# Fitting a nanobody to a helical site on a DUF222 protein

How can a nanobody grip a helical surface where greasy side chains lie among charged ones? Covering nonpolar groups releases water, but covering a charge is costly unless it finds a partner. That was the problem posed by this site on a DUF222 domain-containing protein from Tsukamurella.

Target sequence: MEEDGGVGEDRPPDGGVVDLLCSMERQRCRTVFEQYRLAVELLRQRVCERVAAGLPQERWQQGVAAEVGLALRMSQHAAARLLARGVELEKNLPHTRTRLREGDLSPEAIPVIVGGLAHL

Starting nanobody: QVQLQESGGGLVQAGGSLRLSCAASGSDFGILQMDWDRQAPGKQRELVATISSDGSTKYADSVKGRFTISRDNAKNTVYLQMNSLKPEDTAVYYCNALVINSRLFASKYWGQGTQVTVSS

Predicted structure:
């Protein structure tokens, strides 16, 4: 169906290309929101499993950042920061979280906003 | 630190209903999971109901269809609606919260419990 990249299909008016750019960015925002949500959900599932299995508390969250890092093709350190931001969004920043979900906030703003809270 | 206070327990006849509340203070109510557990005299504490941060719920088989867990994030409060109560439901009911901090350390906090007594 399509095509070789879709080039040359009905060219939108100039405002139409801008609208497509906005649409693509909004979709990217929603995808990043889902990555935060799913990363925190994985953390919850692993911790709950290990609590139920009777493991010591220090093992409850062990290895989850590495799992997230493998899934998202990022370092364990970057995945740990993503997880921490996901927790902060749910815990302290519900309006920011909603804006990201709705595509009304750039994903690049999240580390800045969360980093600002770390200095309070 | 999360502090949890249960309320709503009491004496009720079999077939009756009670609504337990668990008010959280000292932190945001964006925790990973909230549980209601119960402990009857001389028995081990058992899980009754779970509500996760995304709103999903799970119940012990012994209470399915009779108990409903819910939460109100605006009030930082979790509820357990207990219908069709039986003498076997007599226990101290405990609220607990599974939280994770910004360093990705998971912890569990418990309330003091509220007594529910169901007379035949």
């Amino acid at each position: 169906m399509e095509e070789d990249g879709g080039v040359g299909e009905d060219r939108p008016p100039d405002g139409g290309v801008v609208d497509l750019l906005c649409s693509m960015e909004r979709q990217r925002c929603r995808t990043v929101f889902e990555q935060y949500r799913l990363a925190v959900e994985l953390l919850r599932q692993r911790v709950c499993e290990r609590v139920a299995a009777g493991l010591p508390q220090e093992r409850w969250q062990q290895g989850v950042a590495a799992e997230v890092g493998l899934a998202l093709r990022m370092s364990q350190h970057a995945a740990a920061r993503l997880l921490a931001r996901g927790v902060e969004l749910e815990k302290n920043l519900p309006h920011t979280r909603t804006r990201l979900r709705e595509g009304d906030l750039s994903p690049e703003a999240i580390p800045v906003i969360v980093g600002g809270l770390a200095h309070l | 630190q999360v502090q949890l206070q249960e309320s709503g327990g009491g004496l009720v006849q079999a077939g009756g209903s009670l609504r337990l509340s668990c008010a959280a203070s000292g932190s945001d109510f964006g925790i990973l999971q909230m549980d209601w557990d119960r402990q009857a005299p001389g028995k081990q504490r058992e899980l009754v109901a779970t509500i996760s941060s995304d709103g999903s719920t799970k119940y012990a088989d012994s209470v399915k269809g009779r108990f409903t867990i819910s939460r109100d994030n605006a009030k930082n409060t979790v509820y357990l609606q207990m219908n069709s109560l039986k003498p076997e439901d007599t226990a101290v009911y405990y609220c607990n919260a599974l939280v994770i901090n910004s360093r990705l350390f998971a912890s569990k906090y418990w309330g003091q419990g509220t007594q529910v007594t169901v007379s035949s």

All structures and binding effects here were computed, and none has been tested by experiment. Numbering runs sequentially along each chain, without an antibody scheme.

At the start, the nanobody's CDR3 lay against the target's Leu43, Val47, Trp60, Ala80, Leu83, Ala84 and Val87. CDR1 and CDR2 hydrogen-bonded to target Arg44, and CDR1 also reached Lys91. Each design was made from, and compared with, the baseline, meaning the best sequence so far.

## 1. K108L

K108L was predicted to stabilize the complex and became the baseline. In CDR3, lysine and leucine both rested on target Trp60. Leucine probably suited the indole ring because it offered a hydrocarbon surface without bringing a charge along.

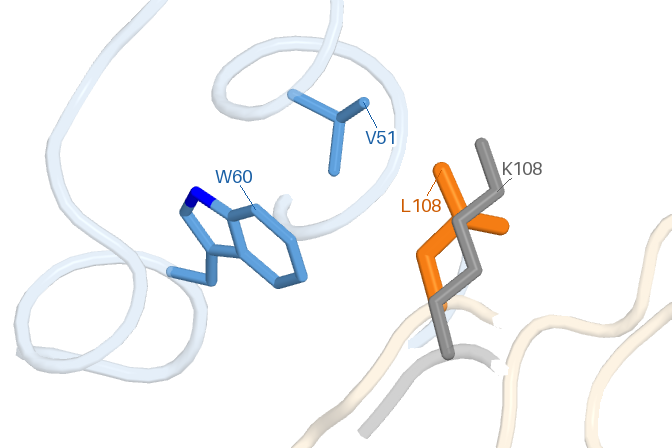
K108L near target Val51 and Trp60, with the old side chain gray, the new one orange and target residues blue. Only one of the repeated predictions is pictured each time, with dashes for its possible hydrogen bonds; the discussion ignores those that don't recur across predictions.

## 2. Q33L and L108N

Together, Q33L and L108N were predicted to destabilize the complex severely, and no reliable binding arrangement emerged. Gln33 in CDR1 had hydrogen-bonded to target Arg44, which a leucine side chain cannot do, while asparagine offered target Trp60 less nonpolar surface. Either loss could have mattered.

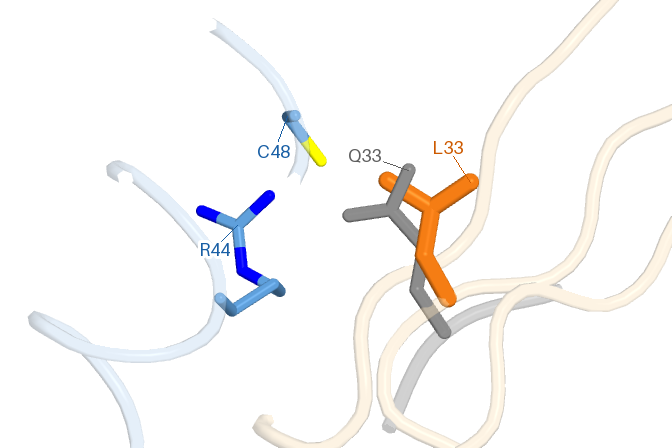
Q33L with target Arg44 and Cys48.

## 3. L32R, S52V and S107P

A large predicted destabilization followed L32R, S52V and S107P, leaving the nanobody's placement uncertain. Leu32 had lain against target Leu43 and Arg44, where another arginine might be repelled. Ser52 in CDR2 and Ser107 in CDR3 had hydrogen-bonded to target Arg44 and Gln57, respectively, and both lost their hydroxyls.

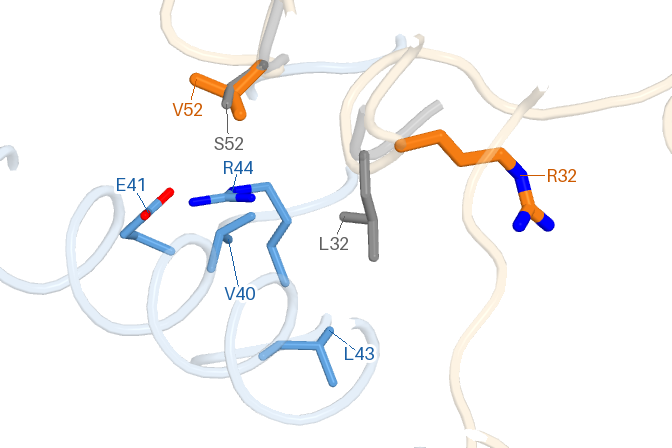
L32R and S52V, overlaid on the earlier pose, with target Val40, Glu41, Leu43 and Arg44.

## 4. F105R

F105R left predicted stability essentially unchanged and was not kept. The CDR3 phenylalanine had leaned on target Gln57 and Glu58, whereas arginine only grazed Glu58 and Gln61. The ring apparently contributed little on this polar patch.

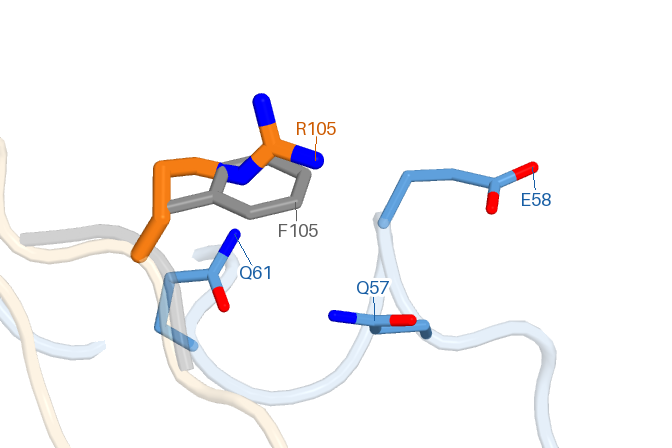
F105R with target Gln57, Glu58 and Gln61.

## 5. S53A and L98G

The pair S53A and L98G was predicted to destabilize the complex greatly, with no dependable docking. Ser53 in CDR2 had hydrogen-bonded to target Glu90, and Leu98 in CDR3 had covered Val47. Alanine removed the hydroxyl, while glycine may have left a cavity and loosened the loop.

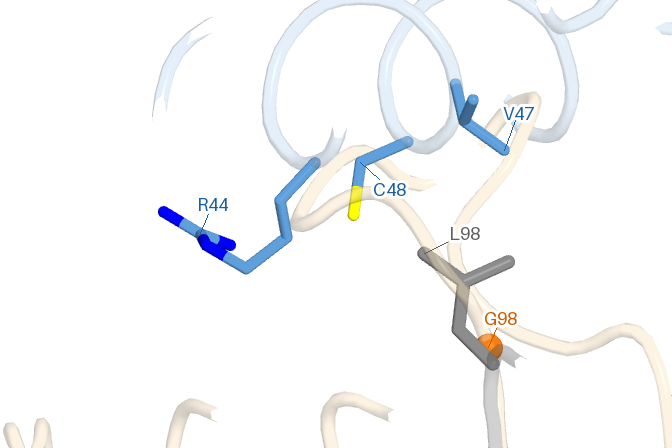
L98G, overlaid on the earlier pose, with target Arg44, Val47 and Cys48.

## 6. F105D and A106L

With F105D and A106L, the prediction was strong destabilization and an unresolved interface. Ala106 had nestled against target Val47 and Trp60, its backbone hydrogen-bonded to Gln57 and Gln61. Leucine may have been too bulky there, or Asp105 may have repelled target Glu58.

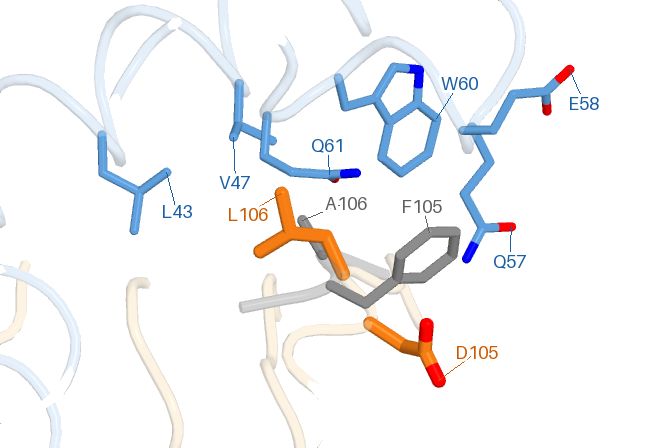
A106L and F105D, overlaid on the earlier pose, with target Leu43, Val47, Gln57, Glu58, Trp60 and Gln61.

## 7. D28W, I100M and F105S

Combining D28W, I100M and F105S was predicted to destabilize the complex sharply. In the baseline, Asp28 brushed target Lys91, Ile100 met Leu43 and Val87, and Phe105 met Gln57 and Glu58. Charge, branching and an aromatic ring disappeared together, and without a trustworthy structure their effects could not be separated.

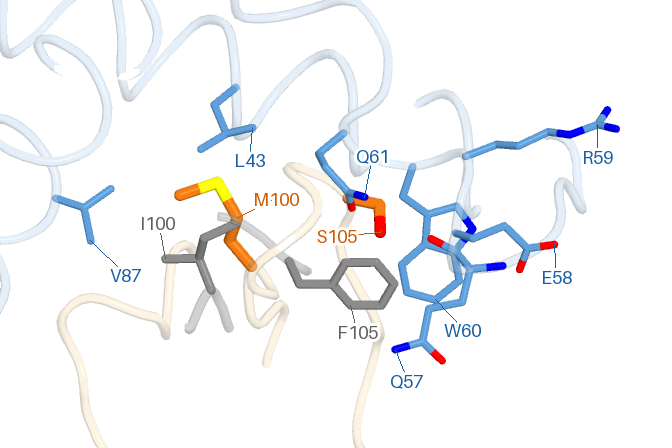
I100M and F105S, overlaid on the earlier pose, with target residues including Leu43, Gln57, Glu58 and Val87.

## 8. I100V

I100V was predicted to stabilize the complex and was carried forward. Isoleucine in CDR3 had touched target Leu43 and Val87, while valine retained only Val87 in this model. The contacts did not explain the gain, though a shorter branched side chain may have fitted more easily.

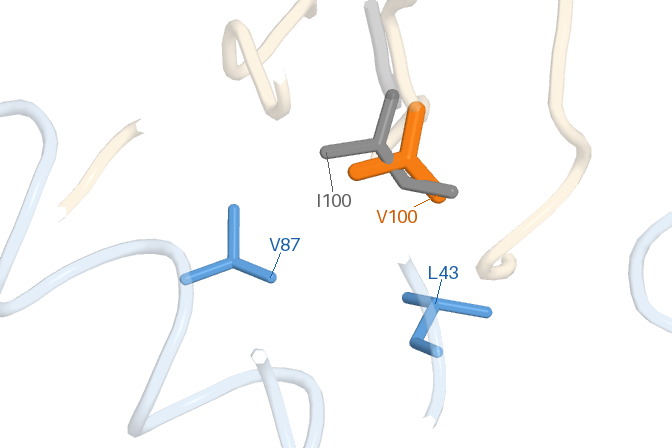
I100V with target Leu43 and Val87.

## 9. S52L

Predicted stability hardly moved with S52L, so the baseline stood. Ser52 now made only glancing contact with target Arg44, and leucine settled against it. The position evidently tolerated extra hydrocarbon without profiting from it.

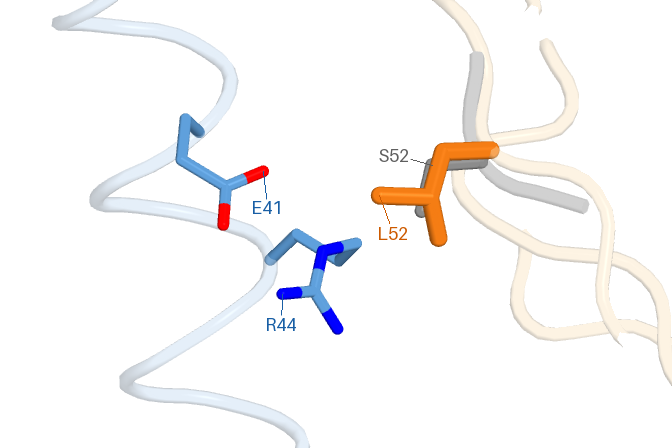
S52L with target Glu41 and Arg44.

## 10. S52A, L104I and S107F

S52A, L104I and S107F brought a major predicted destabilization, and the nanobody could not be placed with confidence. Ser52 had little contact with target Arg44 to lose. In CDR3, however, isoleucine changed the shape of the side chain covering target Ala80, Leu83 and Ala84, and phenylalanine lacked Ser107's hydroxyl for bonding to Gln57. Both were plausible causes.

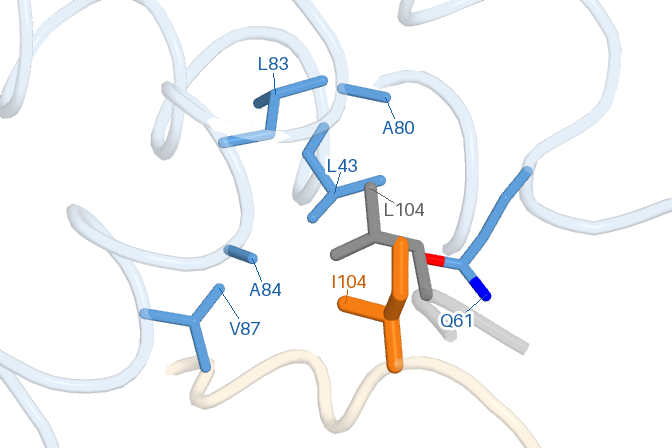
L104I with target residues including Ala80, Leu83 and Ala84.

## 11. G30L and F105R

G30L with F105R was predicted to stabilize the complex, and both entered the baseline. Gly30 in CDR1 had scarcely reached target Val87 and Lys91, whereas leucine packed against both and against Glu90. Arg105 only skimmed target Gln57 and Gln61. Since F105R alone had been neutral on an earlier baseline, the added nonpolar surface of Leu30 was the likelier contributor.

Elsewhere, Asp28 formed a salt bridge with target Lys91 while approaching Glu88, and Ser52 closed on Arg44. Phe29 lost a backbone hydrogen bond to target Lys91, and Leu32 and Gln33 lost some packing.

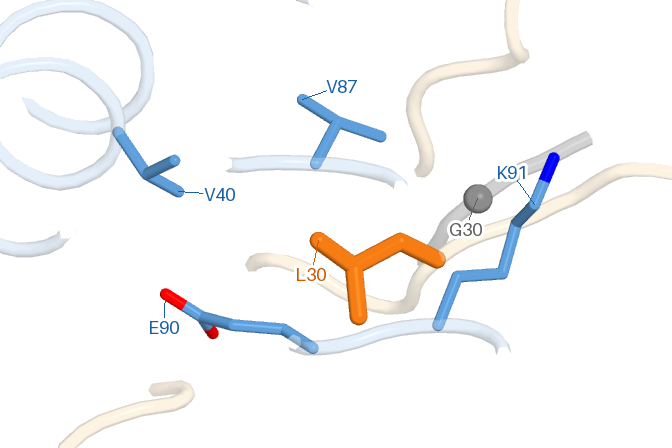
G30L with target Val40, Val87, Glu90 and Lys91.

## 12. S102V and L104N

The model predicted that S102V and L104N would destabilize the complex substantially. Position 102 in CDR3 touched the target only lightly before and after. Asn104 gave up leucine's packing on target Leu83 and Ala84 and made a backbone hydrogen bond to Gln61, while Val100 lost contact with target Leu43 and Ala106 with Trp60. Uncovering nonpolar surface probably hurt, although neither substitution was tested alone.

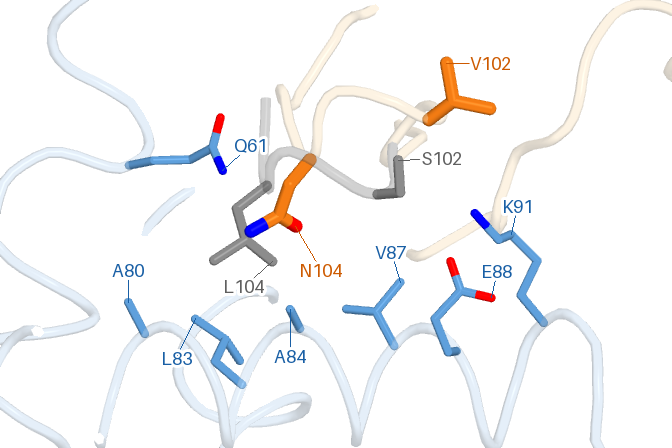
L104N and S102V with target residues including Gln61, Leu83, Ala84 and Lys91.

## 13. S52T, K58N and L98M

Predicted stabilization followed S52T, K58N and L98M, and all three were retained. Thr52 still lay against target Arg44 but lacked serine's hydrogen bond. Nanobody position 58, in CDR2, made no lasting contact either way. Met98 kept target Val47 and Cys48 and exchanged Trp60 for Arg44, perhaps helped by its flexible chain.

Asp54 also gained a salt bridge to target Arg37, and Leu32 and Gln33 recovered their packing on Leu43 and Arg44. The benefit could not be assigned to any one substitution.

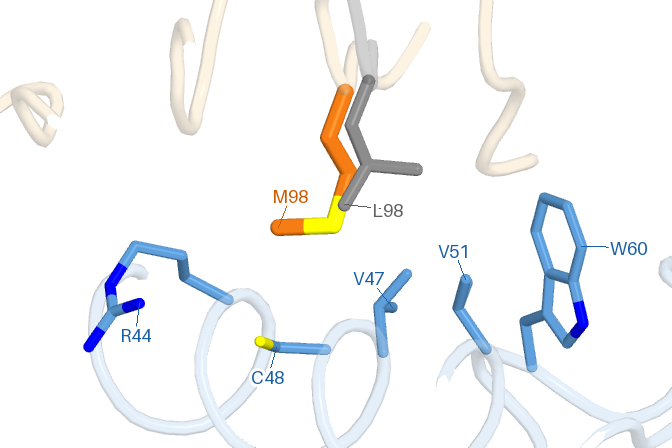
L98M with target Arg44, Val47, Cys48, Val51 and Trp60.

## 14. T52E and L108W

T52E and L108W were predicted to destabilize the complex and were dropped. Glu52 formed a salt bridge with target Arg44 but also sat near the like charge of Glu41. Trp108 still met target Trp60, while Ala106 lost contact with that ring. Repulsion, crowding or both may have outweighed the new ion pair.

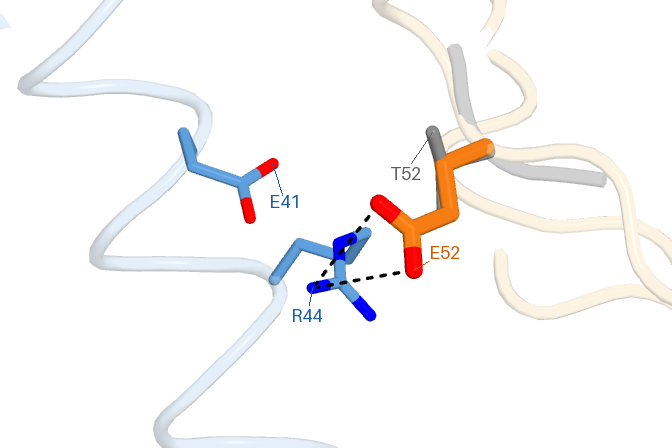
T52E with target Glu41 and Arg44.

## 15. A106P

A106P made no appreciable difference to predicted stability and was not adopted. Proline preserved the packing on target Val47 and Trp60 and the backbone hydrogen bond to Gln57. At target Gln61, packing replaced a hydrogen bond, apparently an even trade.

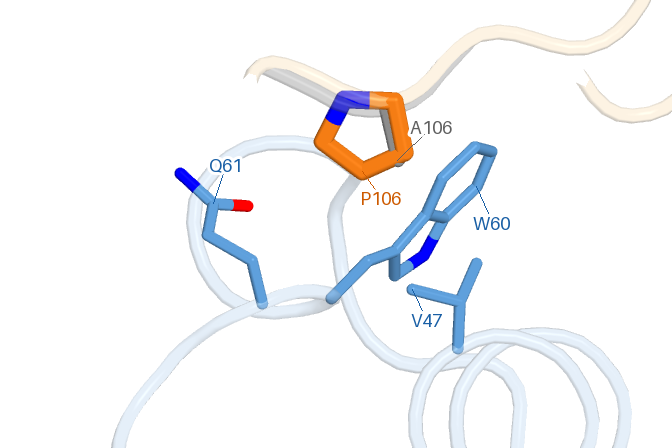
A106P with target Val47, Trp60 and Gln61.

## 16. D28W, Q33D and L104V

The combination of D28W, Q33D and L104V was predicted to destabilize the complex heavily, yielding no credible pose. Tryptophan could not reproduce Asp28's salt bridge to target Lys91. The shorter aspartate and valine may have fallen short of target Arg44 and of Leu83 and Ala84, respectively.

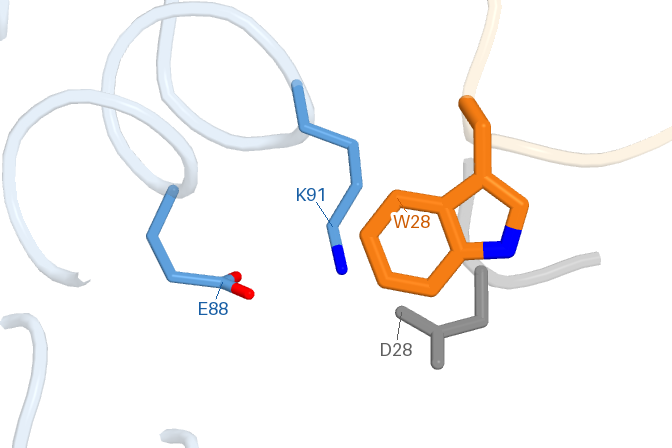
D28W, overlaid on the earlier pose, with target Glu88 and Lys91.

## 17. D28N

On its own, D28N was predicted to destabilize the complex, so aspartate stayed. Asparagine removed the like-charge pairing with target Glu88, but it lost the salt bridge and only brushed Lys91. New hydrogen bonds from Ser102 to those two target residues did not compensate. Because the side chains are similar in size, the charge was probably what mattered.

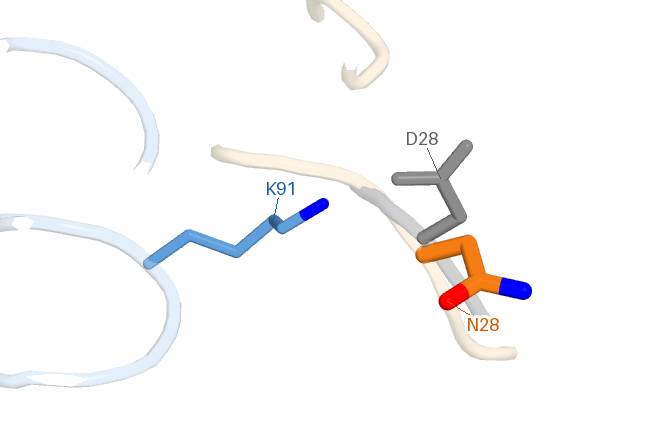
D28N with target Lys91.

## What the predictions favor

The best sequence was design 13, carrying G30L, S52T, K58N, L98M, I100V, F105R and K108L. Its interface was modeled with confidence, and its complex was predicted to be far more stable than the starting one.

Final nanobody: QVQLQESGGGLVQAGGSLRLSCAASGSDFLILQMDWDRQAPGKQRELVATITSDGSTNYADSVKGRFTISRDNAKNTVYLQMNSLKPEDTAVYYCNAMVVNSRLRASLYWGQGTQVTVSS

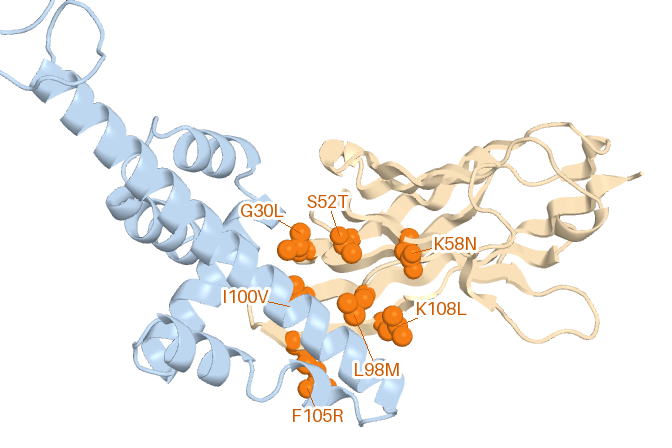
The final complex, with the target pale blue, the nanobody pale orange and side chains that differ from the start as orange spheres.

The predictions favored moderately sized nonpolar side chains across this site. Nanobody Leu108 and a compact residue at 106 covered target Trp60, Met98 covered Val47 and Cys48, and Leu104 covered Leu83 and Ala84. Leu30, Leu32 and Val100 shared the target's Leu43 and Val87.

The preferred design also gave the polar groups partners: nanobody Asp28 for target Lys91, Asp54 for Arg37, Gln33 for Arg44, and Ser107 and the backbone of 106 for Gln57. Nanobody positions 52 and 105 allowed some variation.

The clearest change to avoid was neutralizing Asp28. Evidence from combined substitutions also argued, less firmly, against replacing Gln33, Leu104 or Ser107, removing the side chain at 98, adding bulk at 106 or 108, or placing a new acid beside target Glu41 or Glu58.